# Fitting a minibinder to an SCP2 domain

A methionine sits on a helix of the target, an SCP2 domain-containing protein from an Actinomycetes bacterium, offering a flexible, greasy side chain to any partner. Nearby leucines extend it into a nonpolar patch bordered by charged residues.

Target sequence: MKVAVVSPAPSGLASMVAELIEQNLARDPARRGLLRPSVAVLDASDADVTVFVRIALEEVRVGDGNLPDAHLSIRAPSARLLDLTTAPLRFGLPDVRSREGRAIVGDILGRRLRIRGLLRHPLRLARLTKLLSVADTGRRA

The binder has 73 residues and three helices.

Starting sequence: PSEAEAEEIRRRRLEAKLRREVRIPRTAEEFFDVLDEYMRRKKSAKSDLDRHEAVVDAFDVVLEKRRAREAAA

Predicted starting complex, target first:
Amino acid sequence: MKVAVVSPAPSGLASMVAELIEQNLARDPARRGLLRPSVAVLDASDADVTVFVRIALEEVRVGDGNLPDAHLSIRAPSARLLDLTTAPLRFGLPDVRSREGRAIVGDILGRRLRIRGLLRHPLRLARLTKLLSVADTGRRA
Amino acid sequence: PSEAEAEEIRRRRLEAKLRREVRIPRTAEEFFDVLDEYMRRKKSAKSDLDRHEAVVDAFDVVLEKRRAREAAA
């Protein structure tokens, strides 16, 4: 399984996202089940960087730029995005039994973490968060 | 300057620095080091602005570690 960065001059964020996904897939081959077709955009609003993630059954492409027809669009300050990758998860969602998970839910409700497509694509969101999670890989748990 | 003005100045400085930092490519090991350092620093963050600074400082620490390794080689 390979994760490809498709932009000729990708941002550091795109390369870091690609490395995260590659390590999560390499550590546990069973995680190939998370590779269901979807397109997501991550927008670090305070850094003015936009990254897309295109997931297919045997390939993940990560690159710079926005894809307006993406299933999911996650926009937040960089600290909130890092909090999301490090938060304890339950079923691919922030674990509200933890302080960290409750803080993320509060950020979503307060519009500090904006997730377009949350209601229409909850399973895609759950799979994406698992692919990006440091806590769920056992590296941080 | 007022507290609000001082906070806005600090915010703008941190955002400018963050924009530069996130464009620097880092290896997976370096990115996990950024996450470790951020997690450590955010424990003493008392405001959103402190948390933003923790992110910037985490990127800086990792870049300094890279420079030290390159200097020793």
């Amino acid at each position: 399984m390979k994760v490809a960065v498709v932009s000729p001059a990708p941002s550091g964020l795109a390369s870091m996202v690609a490395e995260l996904i590659e390590q999560n897939l390499a550590r546990d081959p069973a995680r190939r089940g998370l590779l269901r077709p979807s397109v997501a955009v991550l927008d670090a609003s305070d850094a003015d960087v936009t990254v897309f993630v295109r997931i297919a059954l045997e390939e993940v492409r990560v690159g710079d730029g926005n894809l307006p027809d993406a299933h999911l669009s996650i926009r937040a300050p960089s600290a909130r995005l890092l909090d999301l990758t490090t938060a304890p998860l339950r079923f691919g969602l922030p674990d509200v039994r933890s302080r960290e998970g409750r803080a993320i839910v509060g950020d979503i409700l307060g519009r500090r973490l904006r997730i377009r497509g949350l209601l229409r694509h909850p399973l895609r969101l759950a799979r994406l968060t698992k692919l990006l999670s440091v806590a769920d890989t056992g590296r941080r748990a | 300057p007022s507290e609000a003005e001082a906070e806005e100045i600090r915010r703008r400085r941190l955002e400018a620095k963050l924009r530069r930092e996130v464009r620097i490519p880092r290896t997976a090991e370096e990115f996990f080091d950024v996450l470790d350092e951020y997690m450590r620093r955010k424990k003493s963050a008392k405001s959103d602005l402190d948390r933003h600074e923790a992110v910037v400082d985490a990127f800086d620490v990792v870049l300094e570690k890279r420079r030290a390794r390159e200097a020793a080689a």

All structures and binding outcomes here are computational predictions, not experimental measurements. Each candidate makes several changes to the binder and is compared with the baseline, the best design so far.

## Candidate 1

Q: Binder Pro25, in the loop after helix 1, grazes target Gly12, while Phe32 on helix 2 lies against target Leu20, Gln23, Val134 and Arg139. What do P25H and F32Y do?

A: The candidate scores above the start and becomes the baseline. His25 meets target Ser15 and hydrogen-bonds to Glu19, while Tyr32 keeps target Leu20 and Val134. Binder Arg23 loses its bond to the backbone of target Asp48. The loop's new polar contact may help, but either change could be responsible.

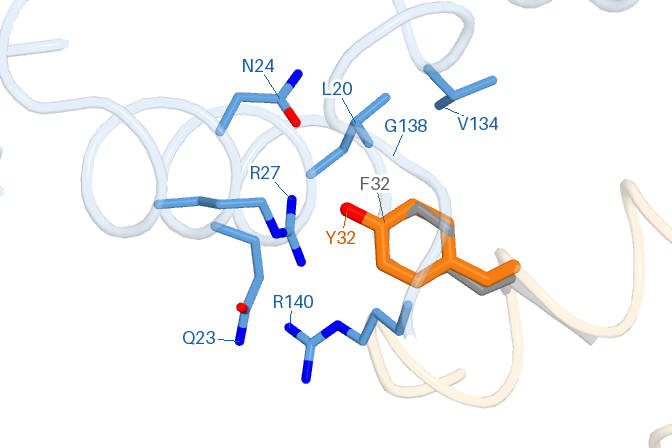
F32Y, with the old side chain gray, the new one orange, and target residues including Leu20, Gln23 and Val134 blue. These views use one predicted model apiece and draw its polar contacts as dashes; the discussion ignores those that don't recur across predictions.

## Candidate 2

Q: The binder's loop residue Ile24 brushes target Gly12 and Met16, and His52 on helix 3 rests on target Asp46. How do I24R and H52F fare?

A: They come out far behind in the prediction. Phe52 still reaches target Asp46, but Arg24 finds no steady partner, and binder His25 and Arg26 lose their contacts. The isoleucine may have been holding the loop in shape.

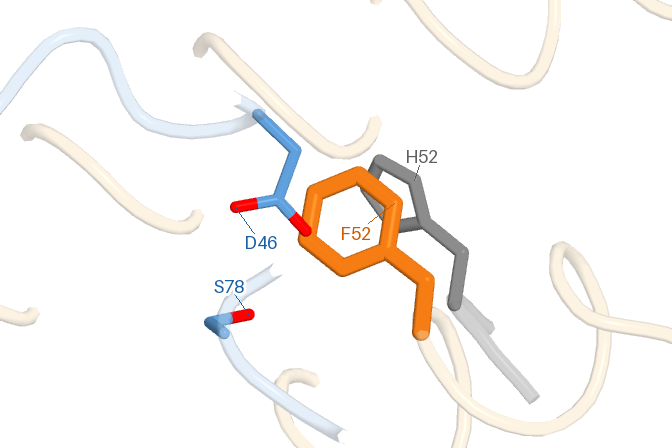
H52F beside target Asp46 and Ser78.

## Candidate 3

Q: Binder Glu15 on helix 1 skims target Asp46. On helix 2, Tyr32 contacts target Leu20 and Val134, and Met39 contacts target Thr86. What follows from E15Q, Y32H and M39W?

A: This set scores below the baseline. Gln15 hydrogen-bonds to the backbone of target Asp46, and Trp39 adds target Glu100. His32 bonds to target Gln23 and touches Val134 and Arg139, but leaves Leu20. Losing that nonpolar contact may outweigh the polar gains.

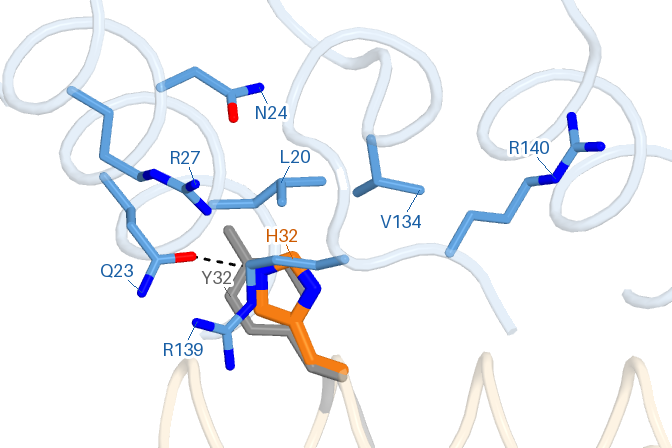
Y32H among target Leu20, Gln23, Val134 and Arg139.

## Candidate 4

Q: E15M replaces the glutamate at the edge of target Asp46, and E29D shortens a helix 2 residue with no steady target contact. Does the pair matter?

A: Yes, it scores far below the baseline. Neither Met15 nor Asp29 engages the target consistently, and the contacts do not explain so large a drop.

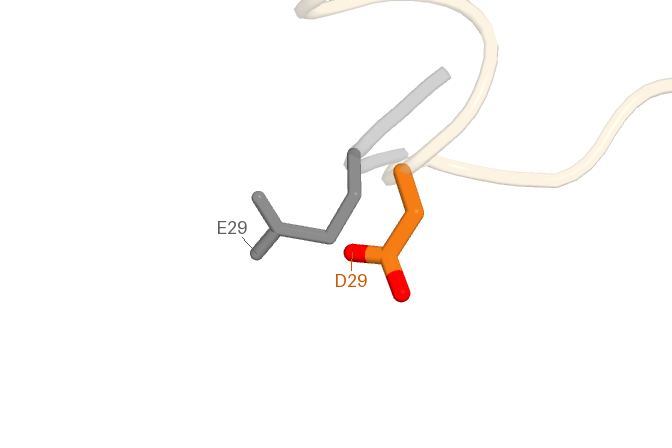
E29D, with the old binder laid onto the new pose and no target residue close enough to draw.

## Candidate 5

Q: Binder Leu35 on helix 2 nestles among target Leu82, Thr86 and Val134, and Phe59 on helix 3 covers target Met16. What happens with L35F and F59D?

A: The prediction puts them far behind, and the binder cannot be placed reliably. Phenylalanine may be too bulky for the leucine's niche, while aspartate would bring a charge against a nonpolar methionine. Either could suffice.

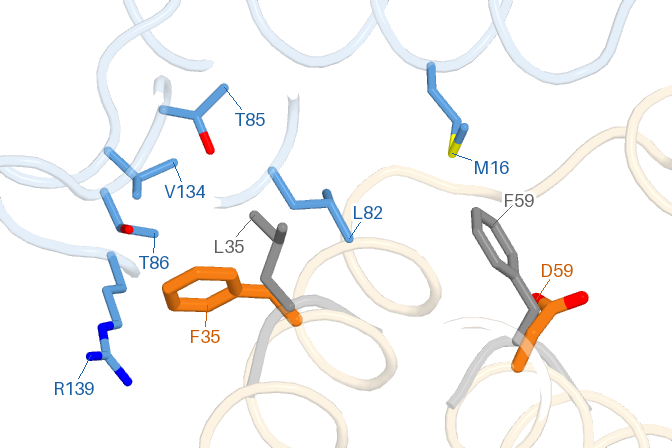
L35F and F59D with target Met16, Leu82, Thr86 and Val134.

## Candidate 6

Q: Binder Arg23 on helix 1 grazes target Gly12, and Tyr32 meets target Leu20 and Val134. Tyr38 on helix 2 lies across target Ala79, Leu82 and Asp83, hydrogen-bonding to Asp83 and the Ala79 backbone. Where do R23H, Y32W and Y38E land?

A: Far below the baseline, with no trustworthy model of the complex. Y38E is a natural suspect, since it removes a well-connected ring and puts an acid near target Asp83, though the other changes may contribute.

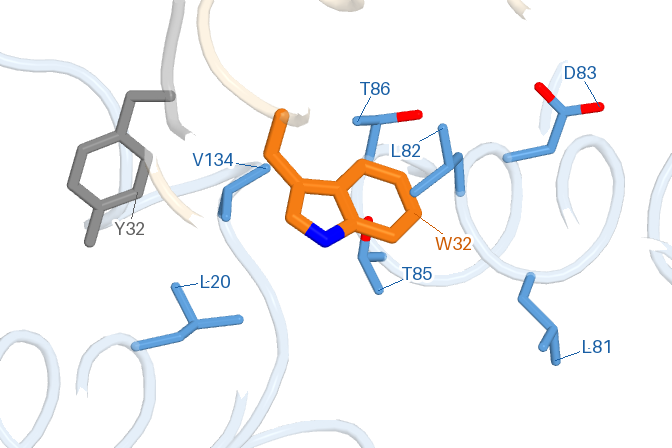
Y32W laid onto the earlier design's pose, with target Leu20, Leu82 and Val134.

## Candidate 7

Q: Binder Ala28 on helix 2 touches target Glu19 and Gln23, bonding to Glu19 through its backbone. On helix 3, Asp48 forms a salt bridge with target Arg80. Binder Arg51 touches target Ala79 and pairs with Asp83, but sits near the like charge of Arg80. What comes of A28L, D48E and R51E?

A: The candidate comes out ahead in the prediction, and all three changes carry forward. Leu28 keeps the backbone bond and reaches target Leu20. Glu51 takes over the salt bridge to target Arg80, leaving Glu48 just brushing target Arg112. Added nonpolar contact and relief of charge repulsion plausibly outweigh the contacts lost by binder His25 and Arg26.

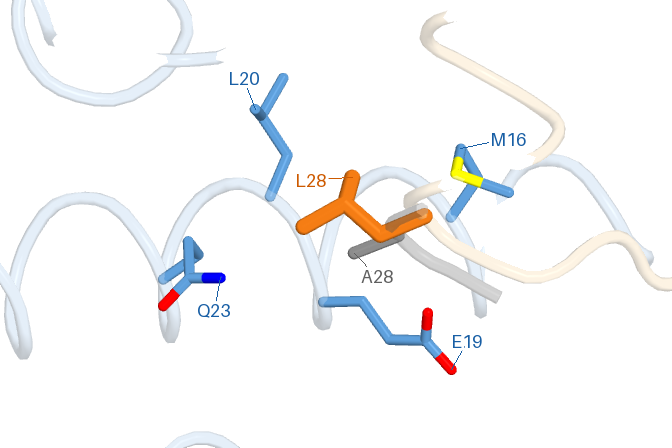
A28L beside target Met16, Glu19, Leu20 and Gln23.

## Candidate 8

Q: Binder His25 now only skims target Gly12 and Ser15, and His52 only skims target Asp46. What is the effect of H25P and H52A?

A: Together they score below the new baseline. Pro25 settles against target Met16, and Ala52 has no steady partner. Binder Val22 loses its backbone hydrogen bonds to target Gly12 and Leu13, and binder Glu51 ends up near the like charge of target Asp83. The rigid proline may pull the end of helix 1 out of register.

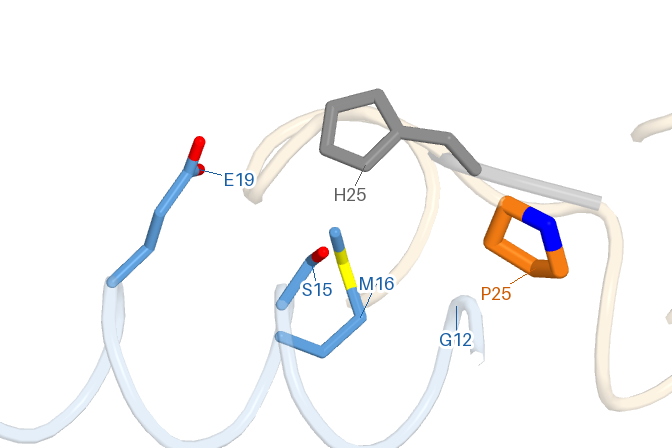
H25P near target Gly12, Ser15, Met16 and Glu19.

## Candidate 9

Q: Arg26 in the binder's loop lightly touches target Met16 and Glu19, and Met39 leans on target Thr86. How do R26V and M39Q compare?

A: They score about level with the baseline, which stays. Val26 remains marginal, and Gln39 hydrogen-bonds to target Thr86, while binder Val22 and Arg23 rearrange their contacts. Threonine has both a methyl and a hydroxyl, which may let it accept either partner.

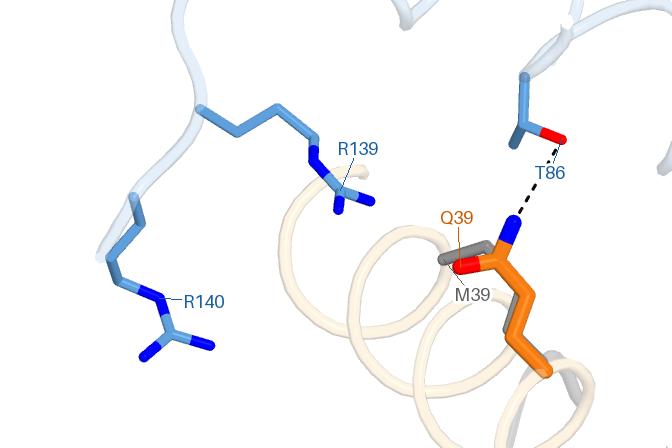
M39Q with target Thr86, Arg139 and Arg140.

## Candidate 10

Q: Binder Val22 on helix 1 contacts target Ala47 and bonds backbone to backbone with Gly12 and Leu13. On helix 3, His52 grazes target Asp46, and Arg66 has no steady target contact. What do V22A, H52D and R66K bring?

A: The candidate falls far behind in the prediction. The binder shifts, and none of the new residues holds on to the target. Asp52 might be repelled by target Asp46, but this candidate alone cannot separate that from the loss of the valine.

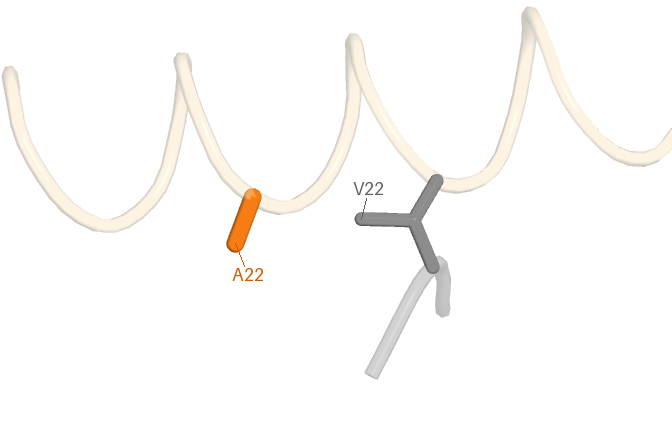
V22A, with the old binder laid onto the new pose and no target residue within drawing range.

## Candidate 11

Q: V22A again trims the valine beside target Ala47, now with M39Q facing target Thr86 and E53Q at a helix 3 position lacking steady target contact. What is the result?

A: It is roughly a tie in the prediction, so the baseline stands. Ala22 keeps the backbone bonds to target Gly12 and Leu13, and Gln39 again bonds to target Thr86. The valine side chain thus seems dispensable, which points toward H52D in the previous candidate.

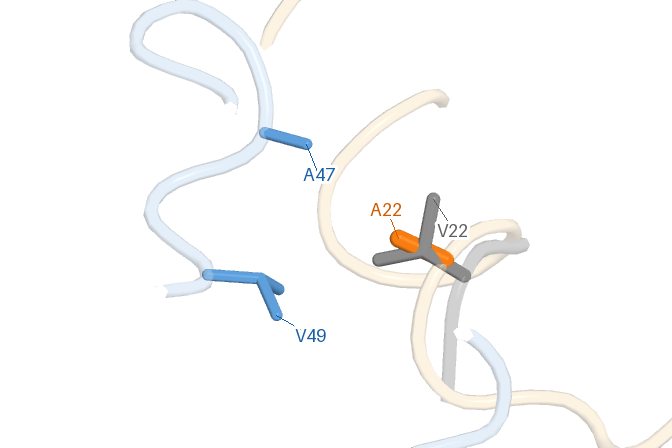
V22A beside target Ala47 and Val49.

## Candidate 12

Q: On binder helix 1, Leu18 lies against target Asp46 and Ala47, and Arg23 bonds backbone to backbone with target Gly12. Phe31 on helix 2 spans target Met16 and Leu82. How does the design respond to L18H, R23L and F31W?

A: It scores far below the baseline, and its position on the target becomes uncertain. Tryptophan may overfill the space between target Met16 and Leu82, or the more polar histidine may be a poor substitute for leucine.

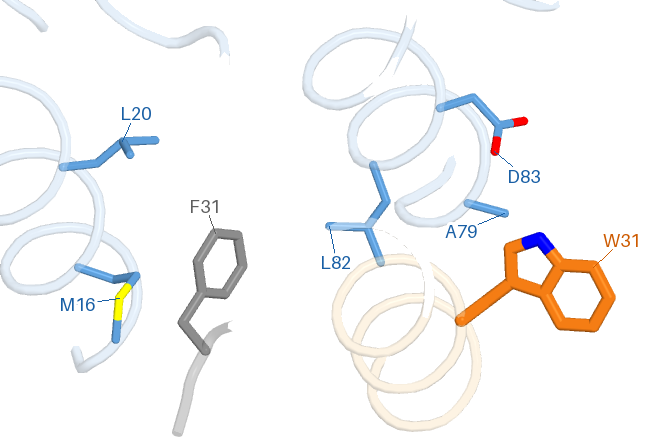
F31W laid onto the earlier design's pose, with target Met16, Leu20 and Leu82.

## Candidate 13

Q: Neither Lys43 on binder helix 2 nor Arg67 on helix 3 keeps contact with the target. What about K43A and R67F?

A: The prediction is essentially unchanged, and neither is kept. Ala43 and Phe67 also stay clear of the target, probably explaining why such different chemistry is tolerated.

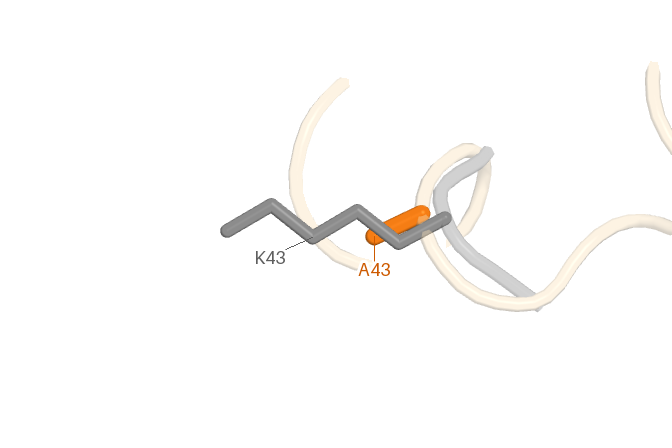
K43A, with no target residue near enough to show.

## Candidate 14

Q: Binder Leu18 contacts target Asp46 and Ala47, and Met39 contacts target Thr86. Binder Leu28 rests on target Leu20 and Gln23, its backbone bonded to Glu19. Where do L18Y, L28E and M39N lead?

A: They come out far behind, with no dependable predicted arrangement. Glu28 would set a negative charge beside the target's nonpolar Leu20 and acidic Glu19, and Tyr18 may crowd its site. The share of each change is unknown.

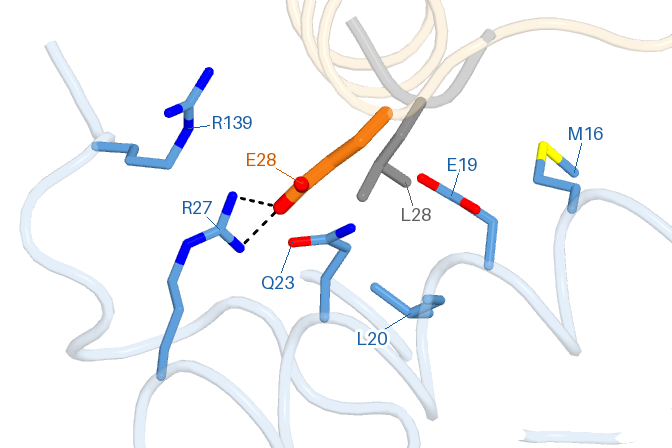
L28E among target Met16, Glu19, Leu20 and Gln23.

## Candidate 15

Q: Arg19 on binder helix 1 runs along target Ala47 and Asp48, and Tyr38 engages target Ala79, Leu82 and Asp83. What do R19W and Y38V do?

A: This pair scores far below the baseline and yields no reliable placement. Valine lacks both the reach and the hydroxyl of tyrosine, so it likely forfeits those hydrogen bonds. The bulky Trp19 could also interfere.

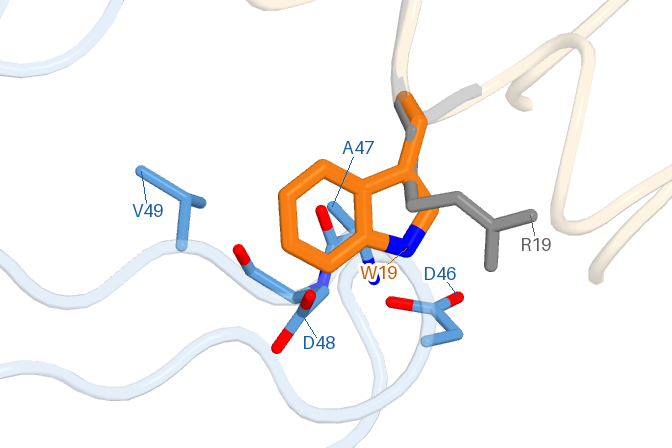
R19W laid onto the earlier design's pose, with target Asp46, Ala47, Asp48 and Val49.

## Candidate 16

Q: Binder Leu28 sits against target Leu20 and Gln23, and Glu48 brushes target Arg112. How do L28I and E48R turn out?

A: They finish about even with the baseline in the prediction and are not adopted. Ile28 preserves the leucine's contacts and backbone bond. Arg48 forms a salt bridge with target Asp107 but approaches the positive Arg80 and Arg112, so attraction and repulsion may cancel.

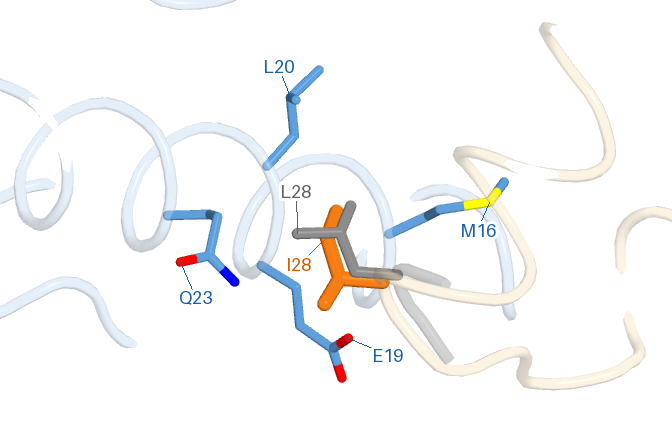
L28I beside target Met16, Glu19, Leu20 and Gln23.

## Candidate 17

Q: Binder Glu15 now rests on target Asp46, and Leu35 sits among target Leu82, Thr86 and Val134. What follows from E15D and L35E?

A: The candidate scores far below the baseline. Asp15 hardly reaches target Asp46. Glu35 keeps target Leu82 and Thr86 and hydrogen-bonds to Thr85, but loses Val134, and binder Val22 loses its bond to target Leu13. The new hydrogen bond probably cannot repay the cost of burying a charge.

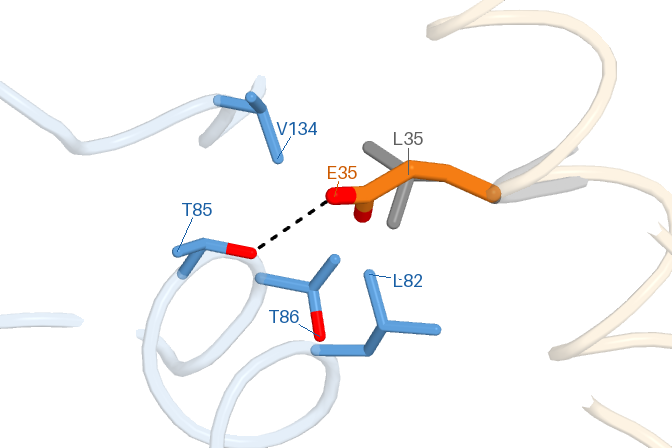
L35E with target Leu82, Thr85, Thr86 and Val134.

## Candidate 18

Q: Y38L replaces the ring lying across target Ala79, Leu82 and Asp83, and E48I replaces the glutamate grazing target Arg112. How do they fare?

A: Far behind in the prediction, without a credible bound arrangement. Position 48 has accepted both charges, so the likelier cause is the missing tyrosine, whose hydrogen bonds leucine cannot make.

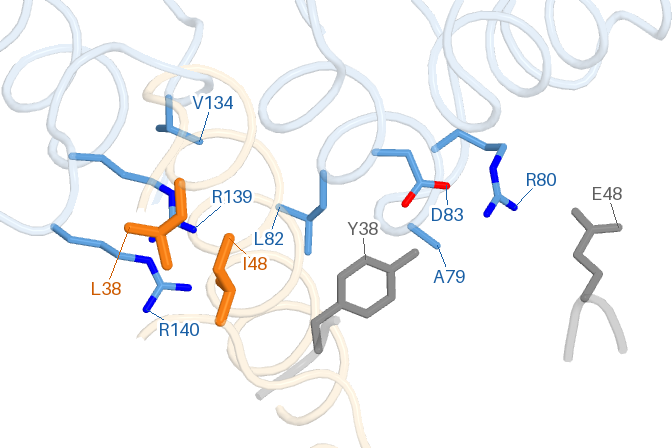
Y38L and E48I laid onto the earlier design's pose, with target Ala79, Arg80, Leu82 and Asp83.

## Candidate 19

Q: Binder Leu18 contacts target Asp46 and Ala47, Glu48 skims target Arg112, and Glu51 pairs with target Arg80. What happens with L18M, E48T and E51D?

A: The set scores far below the baseline. The binder moves, bringing Met18 to target Ser78 and leaving Thr48 and Asp51 without steady partners. Binder Leu28 loses its bond to target Glu19, and Tyr32 leaves target Val134. Aspartate may be too short for the salt bridge, though Met18 could also drive the shift.

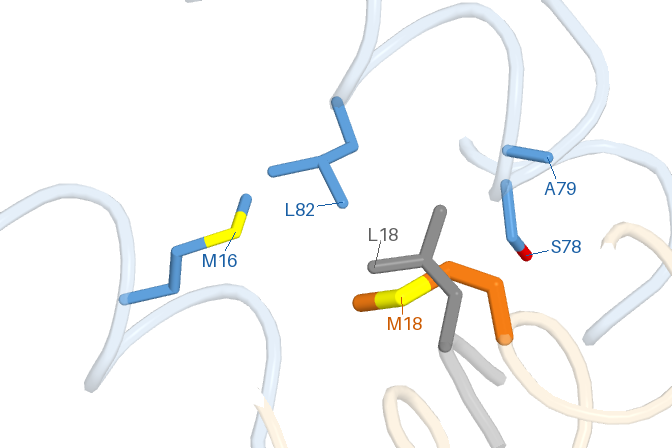
L18M, with the old binder laid onto the new pose, near target Met16, Ser78, Ala79 and Leu82.

## What this target wants

Candidate 7 is the best design, carrying P25H, A28L, F32Y, D48E and R51E. It scores far above the start, and its interface is predicted with confidence.

Final sequence: PSEAEAEEIRRRRLEAKLRREVRIHRTLEEFYDVLDEYMRRKKSAKSELDEHEAVVDAFDVVLEKRRAREAAA

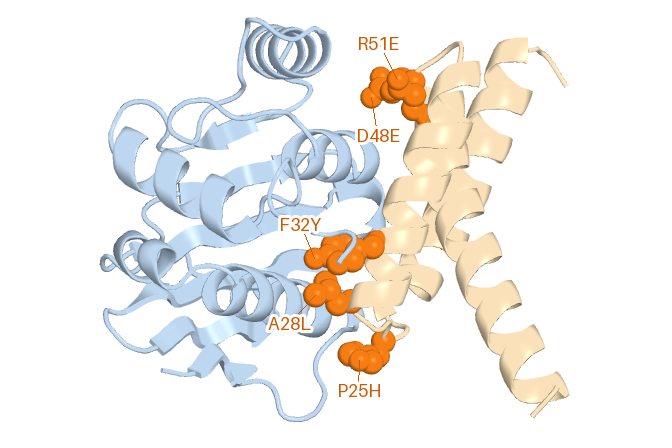
The final complex, with the target pale blue, the binder pale orange and side chains that differ from the start as orange spheres.

Because changes came in groups, preferences at single positions are inferences. The predictions favor a largely nonpolar face on binder helix 2: leucine or isoleucine at 28, Phe31, Tyr32 and Leu35, covering target Met16, Leu20, Leu82 and Val134. They also favor Tyr38, which combines a ring with hydrogen bonds to target Ala79 and Asp83. Position 39 accepts methionine or glutamine.

Around this face, the favored design pairs binder Glu51 with target Arg80. Binder Lys42 pairs with target Asp83, and binder Asp36 with target Arg139 and Arg140, though neither was varied. Helix 1 supplies Leu18 and backbone bonds to target Gly12 and Leu13, with valine or alanine serving at 22.

The predictions disfavor acids at binder positions 28, 35, 38 and 59, and bulkier rings at 31 and 35. They also suggest caution at the edges, since every candidate that replaces Glu15, Leu18 or His52 comes out behind.